Reading a minibinder one swap at a time

The target is a bacterial polymerase nucleotidyl transferase domain-containing protein.

Target sequence: MVTLKDAREVSSEIVRTLQPISVIVFGSVAKEGIGEDLDLLIISEDSKGDARGLNNLLSKHLRGFYKRFAIDPFIVPVSKLREYFLRGSPFLRLIQNEGRSL

Starting binder: MDIDDRARELFRTVRSEEEAERAAEEFVREMEQNPEVRSISASEEEVNEKTGQVLVIFYITLKSGRRLVLFGGKN

The predicted pose of the binder on its target:
């Protein structure tokens, strides 16, 4: 099981690794303080490059945490947030309704 | 009250673009008075013409240095 305290610990490593604009937890950990998976939205500066490269870098730095629980990071460059909204993204509505900034 | 929770509360009953604008202005005023907040800025309101949804994005820097991104508006 994963707690909000675990989420903050993972967020600290993400901040050190990627220097993102923000890390937002959603899903059961955000709603209930505990869950089976850690679902994270990571908002990156556009200058950091595309999400694929950032995901590869992050997976290396999160290896220790994967031994403890499942982590589902979703890296989104900030310019893409507006694009997702204009396309009617259900994911962005989920974040709007239950997201918690770490 | 959690900053995320406060934003969500202010926007829960928003039904129109005008109400979204007023809620965003109120949230900014509250954050400007919050002793833990260093700065806040809000995006321009974005309207999805197909659904009528409105989105405002808040960028907050806390005095601790933490940065938060919050979403407001009309579902």
């Amino acid at each position: 099981m994963v707690t909000l305290k675990d989420a903050r610990e993972v967020s600290s490593e993400i901040v050190r690794t990627l220097q993102p604009i923000s890390v937002i937890v959603f899903g059961s950990v955000a709603k209930e303080g505990i869950g089976e998976d850690l679902d994270l939205l990571i908002i990156s500066e556009d200058s950091k490059g595309d999400a694929r490269g950032l995901n590869n870098l992050l997976s290396k730095h999160l290896r220790g945490f994967y031994k403890r629980f499942a982590i589902d990071p979703f890296i989104v460059p900030v310019s893409k947030l507006r694009e997702y909204f204009l396309r009617g993204s259900p994911f962005l509505r989920l974040i709007q309704n239950e997201g918690r900034s770490l | 009250m959690d900053i995320d929770d406060r934003a969500r509360e202010l926007f829960r009953t928003v039904r129109s673009e005008e109400e979204a604008e007023r809620a965003a202005e109120e949230f900014v005023r509250e954050m400007e008075q919050n002793p833990e907040v260093r700065s806040i800025s809000a995006s321009e309101e974005e309207v999805n013409e197909k659904t009528g949804q409105v989105l405002v994005i808040f960028y907050i820097t806390l005095k601790s240095g933490r940065r938060l991104v919050l979403f407001g508006g009309k579902n």

All structures and effects on binding here are computed predictions, not measurements.

What happens to binding when the binder carries D4E, V47A and L55E? It probably improves. In the first helix, E4 keeps the aspartate's contacts with target R100 and S101 and adds a hydrogen bond to S101. A47, in the second strand, only grazes target L86, while E55, in the third, lies against target F85 as the leucine did. Binder E46 and Q53 lose some packing. This mutant cannot tell us which swap helps, and all three enter the working design.

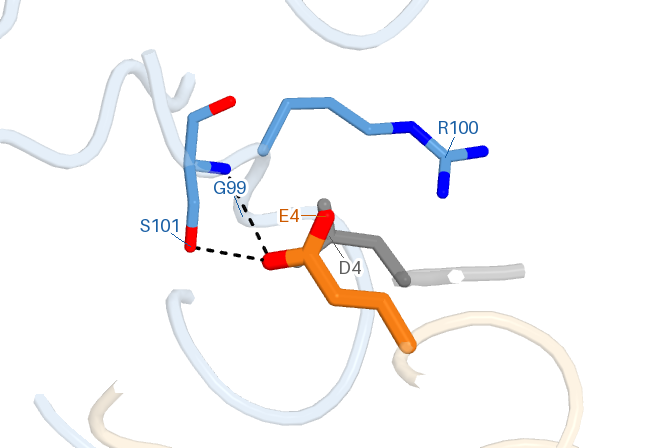
D4E beside target G99, R100 and S101, with the old side chain gray, the new one orange and target residues blue. In every panel, a dashed line is a polar contact in that particular model; the text counts only contacts that most of the models share.

What does V69L do to affinity for the target? It sharply reduces the predicted affinity. Binder V69, in the fourth strand, rests on target I43. Leucine also reaches target I24 and L81, and its backbone hydrogen bonds to S101. That looks like a richer interface, so the contacts do not explain the drop. Valine stays.

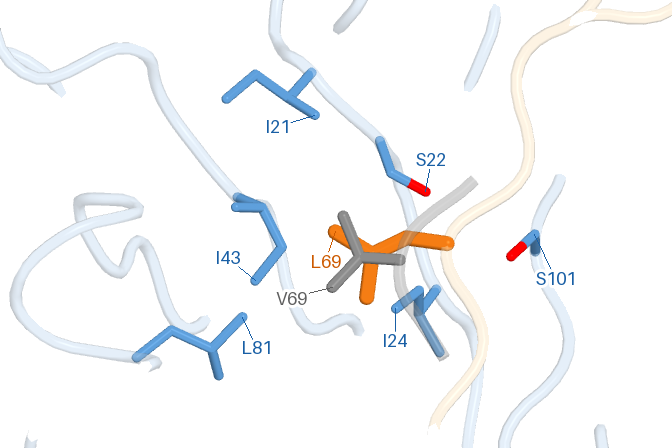
V69L among target I21, S22, I24, I43, L81 and S101.

Does E55L make this a weaker binder? No, a stronger one is predicted. The restored leucine packs against target L86, where the glutamate lay against F85. These are greasy residues on a target helix, and they plausibly suit a hydrocarbon better than a charge that prefers water. Binder G72 also gains a backbone hydrogen bond to target Q96. The working design takes L55 back, keeping E4 and A47.

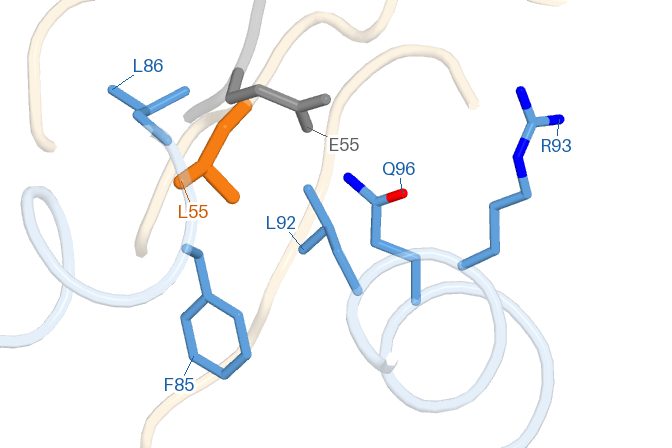
E55L near target F85, L86, L92, R93 and Q96.

How does binding respond to F71S? It probably deteriorates a great deal. From the fourth strand, binder F71 packs against target L41, I43, L81, F85 and I95, a hydrophobic pocket built from strands and helices. Serine gives all that up and touches only target Q96. A small polar side chain presumably leaves the pocket unfilled, and the swap is dropped.

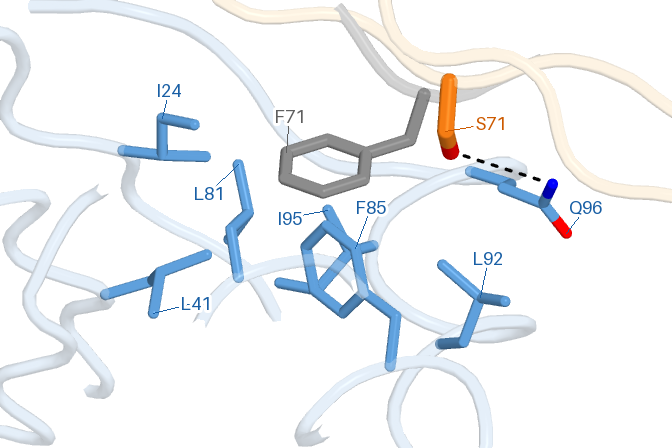
F71S with target I24, L41, L81, F85, L92, I95 and Q96.

What do S43D, N48M and V69F together do to affinity? They leave it about level in the prediction, though the pose shifts. Binder D43, in a loop, forms a salt bridge with target R82, which the serine only brushed. M48, in the second strand, loses the asparagine's hydrogen bond to the backbone of target L86. F69 extends beyond target I43 to I21, S22 and L81. Binder E45 also takes over from E46 in pairing with target R82. Gains and losses may cancel, and the working design is unchanged.

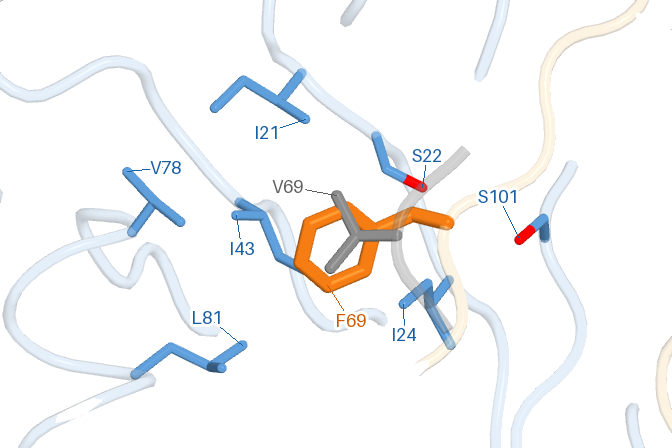
V69F among target I21, S22, I24, I43, V78, L81 and S101.

Does R8I weaken the binder? No, predicted binding is about the same. Binder R8 reaches from the first helix to hydrogen bond with the backbone of target Q96, N97 and G99, and packs on N97 and E98. Isoleucine cannot make those bonds and only leans on N97. Such bonds may be worth little on balance, since water can satisfy the same groups. R8 stays.

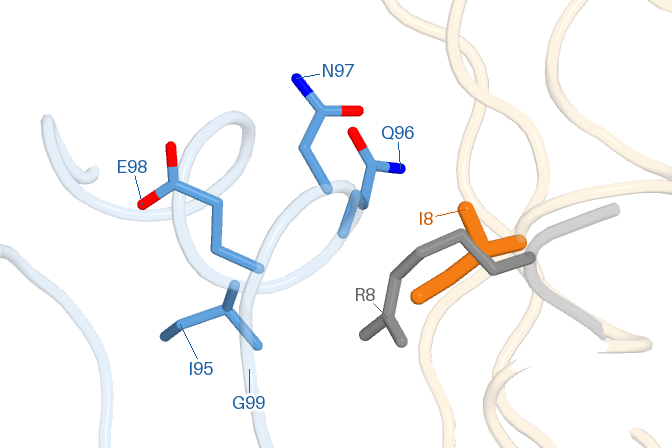
R8I next to target I95, Q96, N97, E98 and G99.

What happens when the binder carries V54L? Binding probably improves. This third-strand position goes from grazing target Q96 to making a backbone hydrogen bond with it. Binder K74 replaces N75 as the hydrogen-bond partner of target N97. Since the new bond at position 54 does not use the side chain, leucine may act indirectly, by adjusting how the strand sits. L54 joins the working design.

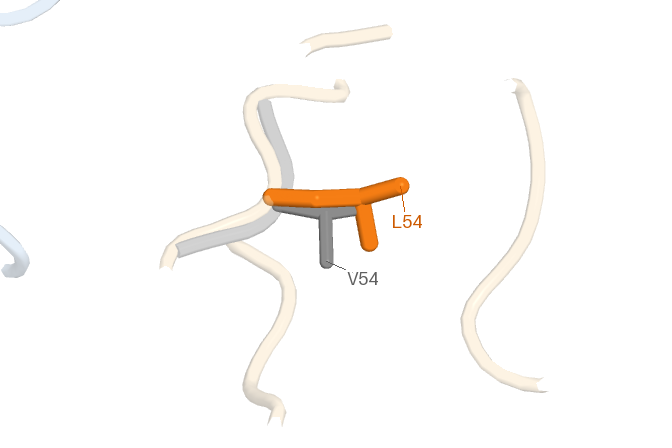
V54L, with no target residue close enough to be drawn.

What does V69L do to affinity now that L54 is present? It lowers the predicted affinity steeply. Leucine keeps target I43, adds L81 and makes a backbone hydrogen bond to S101, while binder E46, N48 and Q53 settle against target F85. However, binder E4 loses a hydrogen bond to target S101, and L54 loses its bond to Q96. Leucine may nudge the binder out of its preferred seating, though that is only an inference. V69 is kept.

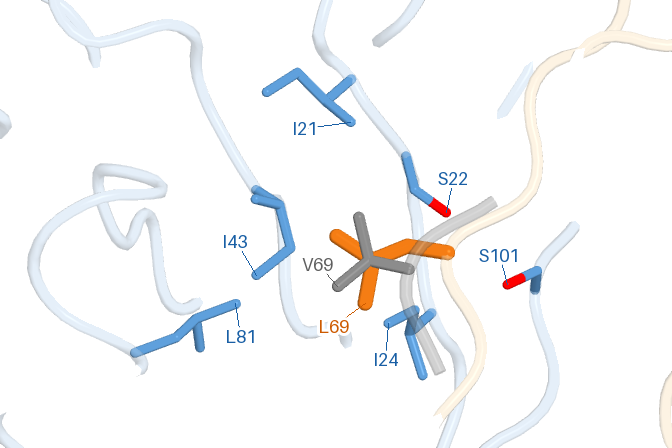
V69L in the L54 background, near target I21, S22, I24, I43, L81 and S101.

Does E4D make the binder weaker? Yes, much weaker by prediction. Aspartate packs on target R100 and S101 and hydrogen bonds to S101 just as glutamate does, so the contacts offer no explanation. The charge is the same, and glutamate's extra methylene may simply allow a more comfortable reach. The result suggests that D4E contributed to the first mutant's gain, and E4 stays.

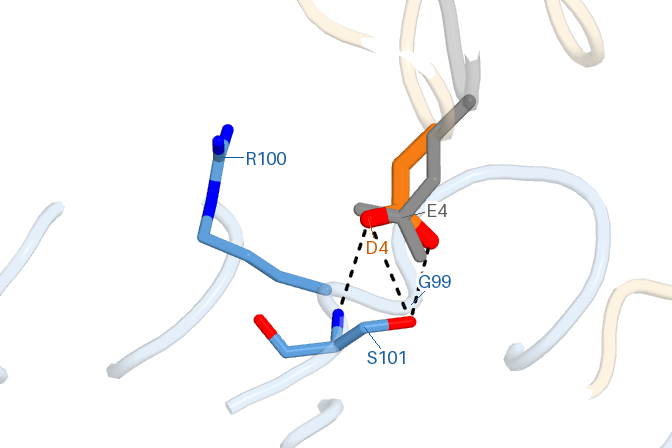
E4D beside target G99, R100 and S101.

What becomes of binding with D5A, L68M and F71L? It probably deteriorates. Binder position 5, in the first helix, has no lasting target contact either way. M68, in the fourth strand, packs on target S101, which the leucine only skimmed. L71 holds on to target F85 and I95 but loses I24, L41, I43 and L81. An underfilled pocket is the natural suspect, although the three swaps cannot be separated here. None is kept.

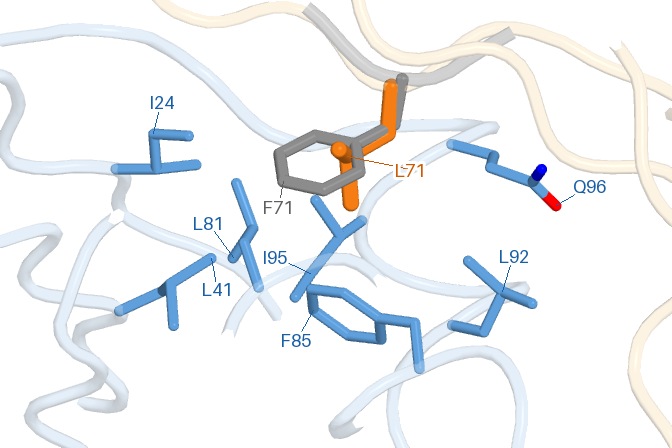
F71L with target I24, L41, L81, F85, L92, I95 and Q96.

What do N48D, Q53A and K74R do to affinity? They are predicted to reduce it. Binder D48 only brushes target L86, R87 and G88, hardly more contact than the asparagine had. A53, in the third strand, loses the glutamine's light touch on target L92 and R93. In the final loop, R74 keeps the lysine's charge but loses its hydrogen bond to target N97, merely grazing R93 and Q96. The working design takes none of them.

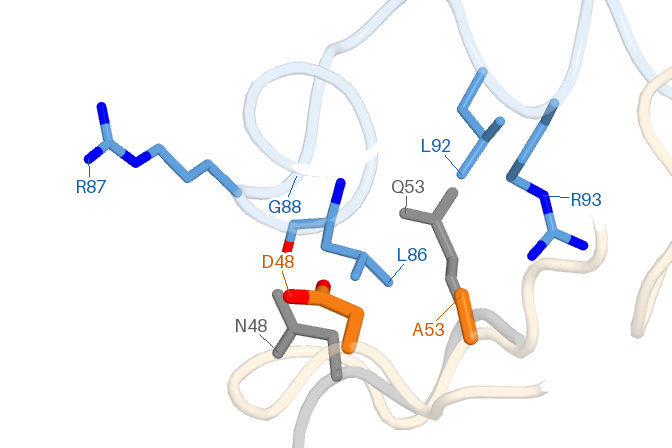
N48D and Q53A near target L86, R87, G88, L92 and R93.

Does Q53A alone weaken the binder? Yes, the modelled binding is weaker. Besides the slight contact with target L92 and R93, the hydrogen bond from binder K74 to target N97 disappears, even though K74 itself is unchanged. Glutamine may help position the neighboring loop, and its removal could account for the previous mutant's decline. Q53 remains.

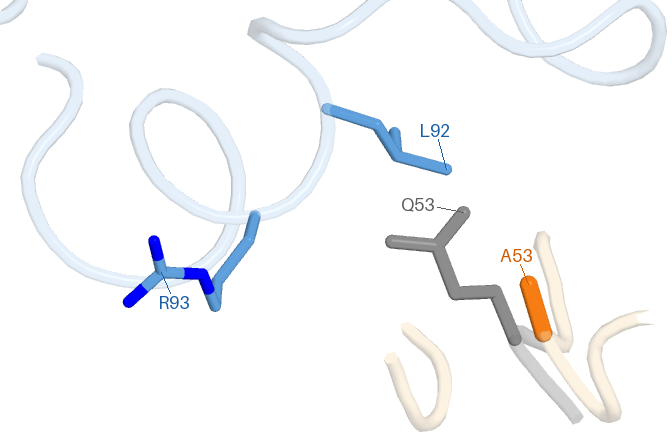
Q53A beside target L92 and R93.

What happens to binding with R8Y, Y59R and G73T? It probably deteriorates badly, and the binder can no longer be placed reliably on the target. Before the swaps, binder R8 bonded to the target backbone at Q96, N97 and G99, Y59 in the third strand packed on target V78, and G73 in the loop skimmed Q96. A charge beside a valine, or a branched residue in place of a flexible glycine, could be disruptive, but without a trustworthy structure no swap can be blamed. All are discarded.

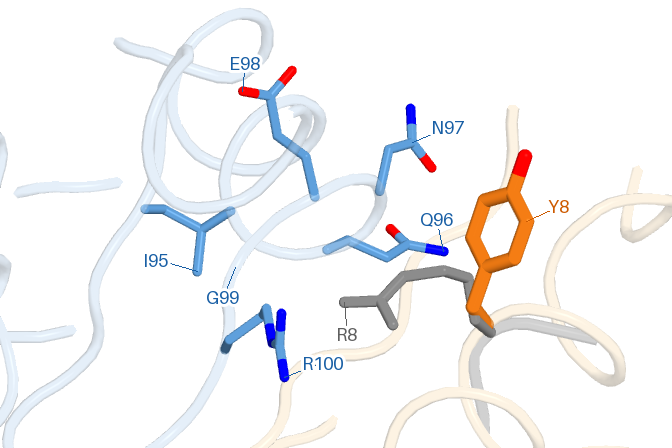
R8Y near target I95, Q96, N97, E98, G99 and R100.

What do R66Y, V69Y and F71Y do to affinity? They cut the predicted affinity severely, again leaving no dependable pose. All sit along the fourth strand, where binder R66 hydrogen bonded to the backbone of target L102, V69 rested on I43 and F71 filled the pocket. Tyrosine could push a polar hydroxyl into hydrophobic surroundings at 69 or 71, though the cause is unresolved. The working design stands.

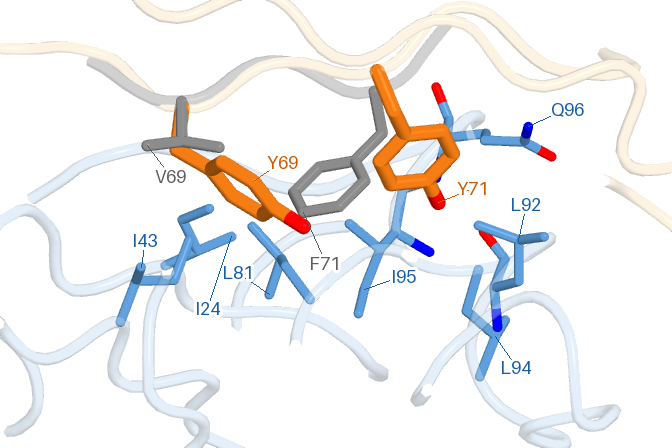
F71Y and V69Y laid onto the earlier design's pose, with target I24, I43, L81, L92, L94, I95 and Q96.

Does R8I weaken the binder with L54 in place? No, binding is expected to stay roughly level. Isoleucine again trades the bonds to the target backbone for simple packing on N97, and binder E46 gains packing on target R82. The arginine's network looks dispensable in both backgrounds, but replacing it brings no clear gain, so it stays.

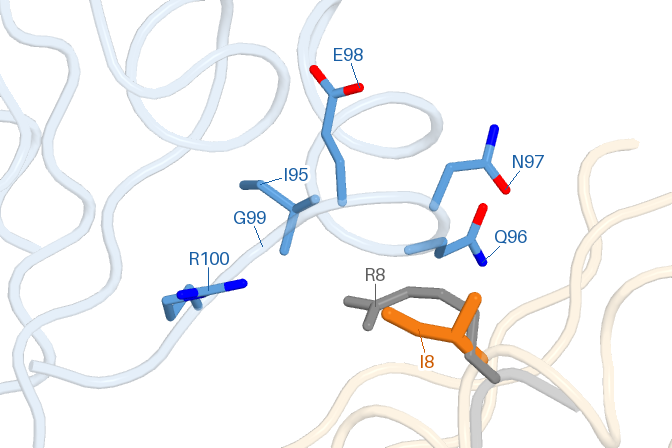
R8I in the L54 background, beside target I95, Q96, N97, E98, G99 and R100.

How does binding change with L68H? It probably gets far worse. Both leucine and histidine make only glancing contact with target S101, and the visible loss lies elsewhere, in the bond from binder K74 to target N97. That hardly explains so large a fall. Leucine may support the binder's own fold in a way the more polar histidine cannot, and it is retained.

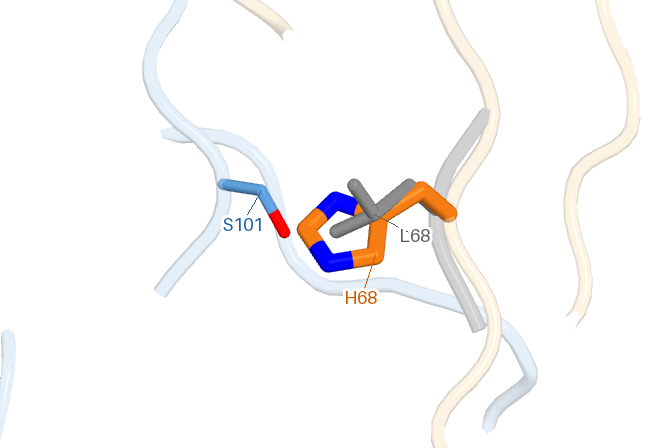
L68H next to target S101.

What does D5E do to affinity? It leaves the predicted affinity essentially alone. Neither acid holds a contact with the target from this spot in the binder's first helix, which probably explains why length matters so little here compared with position 4 next door. D5 stays.

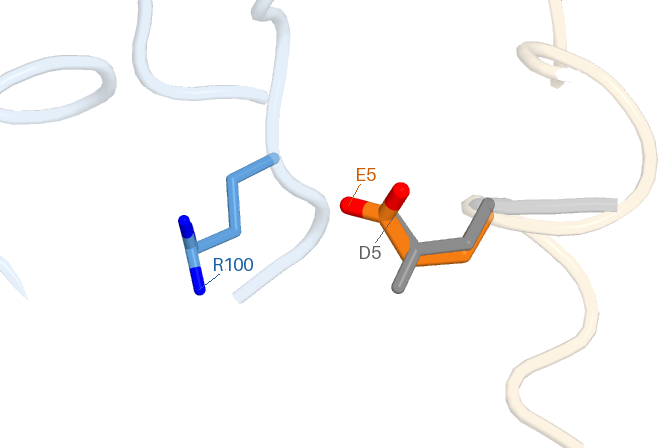
D5E with target R100.

The best design overall is the working design reached with V54L. It differs from the start by D4E, V47A and V54L, has a confidently modelled interface and is predicted to bind far better. V47A is never tested alone, so its contribution is unknown.

Final binder: MDIEDRARELFRTVRSEEEAERAAEEFVREMEQNPEVRSISASEEEANEKTGQLLVIFYITLKSGRRLVLFGGKN

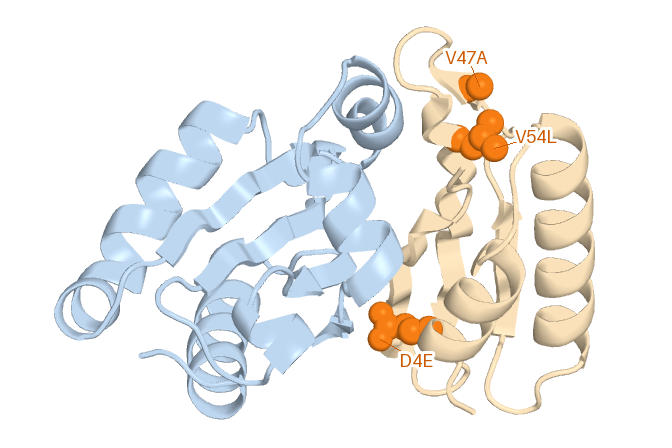
The final complex, with the target pale blue, the binder pale orange and side chains that differ from the start as orange spheres.

For this target, the predictions favor a hydrophobic center with polar contacts around it. Binder position 71 wants phenylalanine, filling the pocket of target I24, L41, I43, L81, F85 and I95. Beside it, valine at 69 suits target I43, and leucine at 55 suits L86 and L92. Binder I57 and Y59 extend the packing to target L81, R82 and V78, though neither is tested alone.

Around that center, the predictions favor glutamate at binder position 4 against target R100 and S101, leucine at 54 with its backbone bonded to target Q96, and glutamine at 53. The final model also pairs binder E46 with target R82, binder R67 with target E45, and binder K74 with target N97. Binder position 5 tolerates either acid, and position 8 takes arginine or isoleucine.

The choices to avoid in the binder are serine at 71, leucine at 69, glutamate at 55, aspartate at 4, alanine at 53 and histidine at 68. Extra contacts are not always a gain, and residues that hardly meet the target can still matter greatly to predicted binding.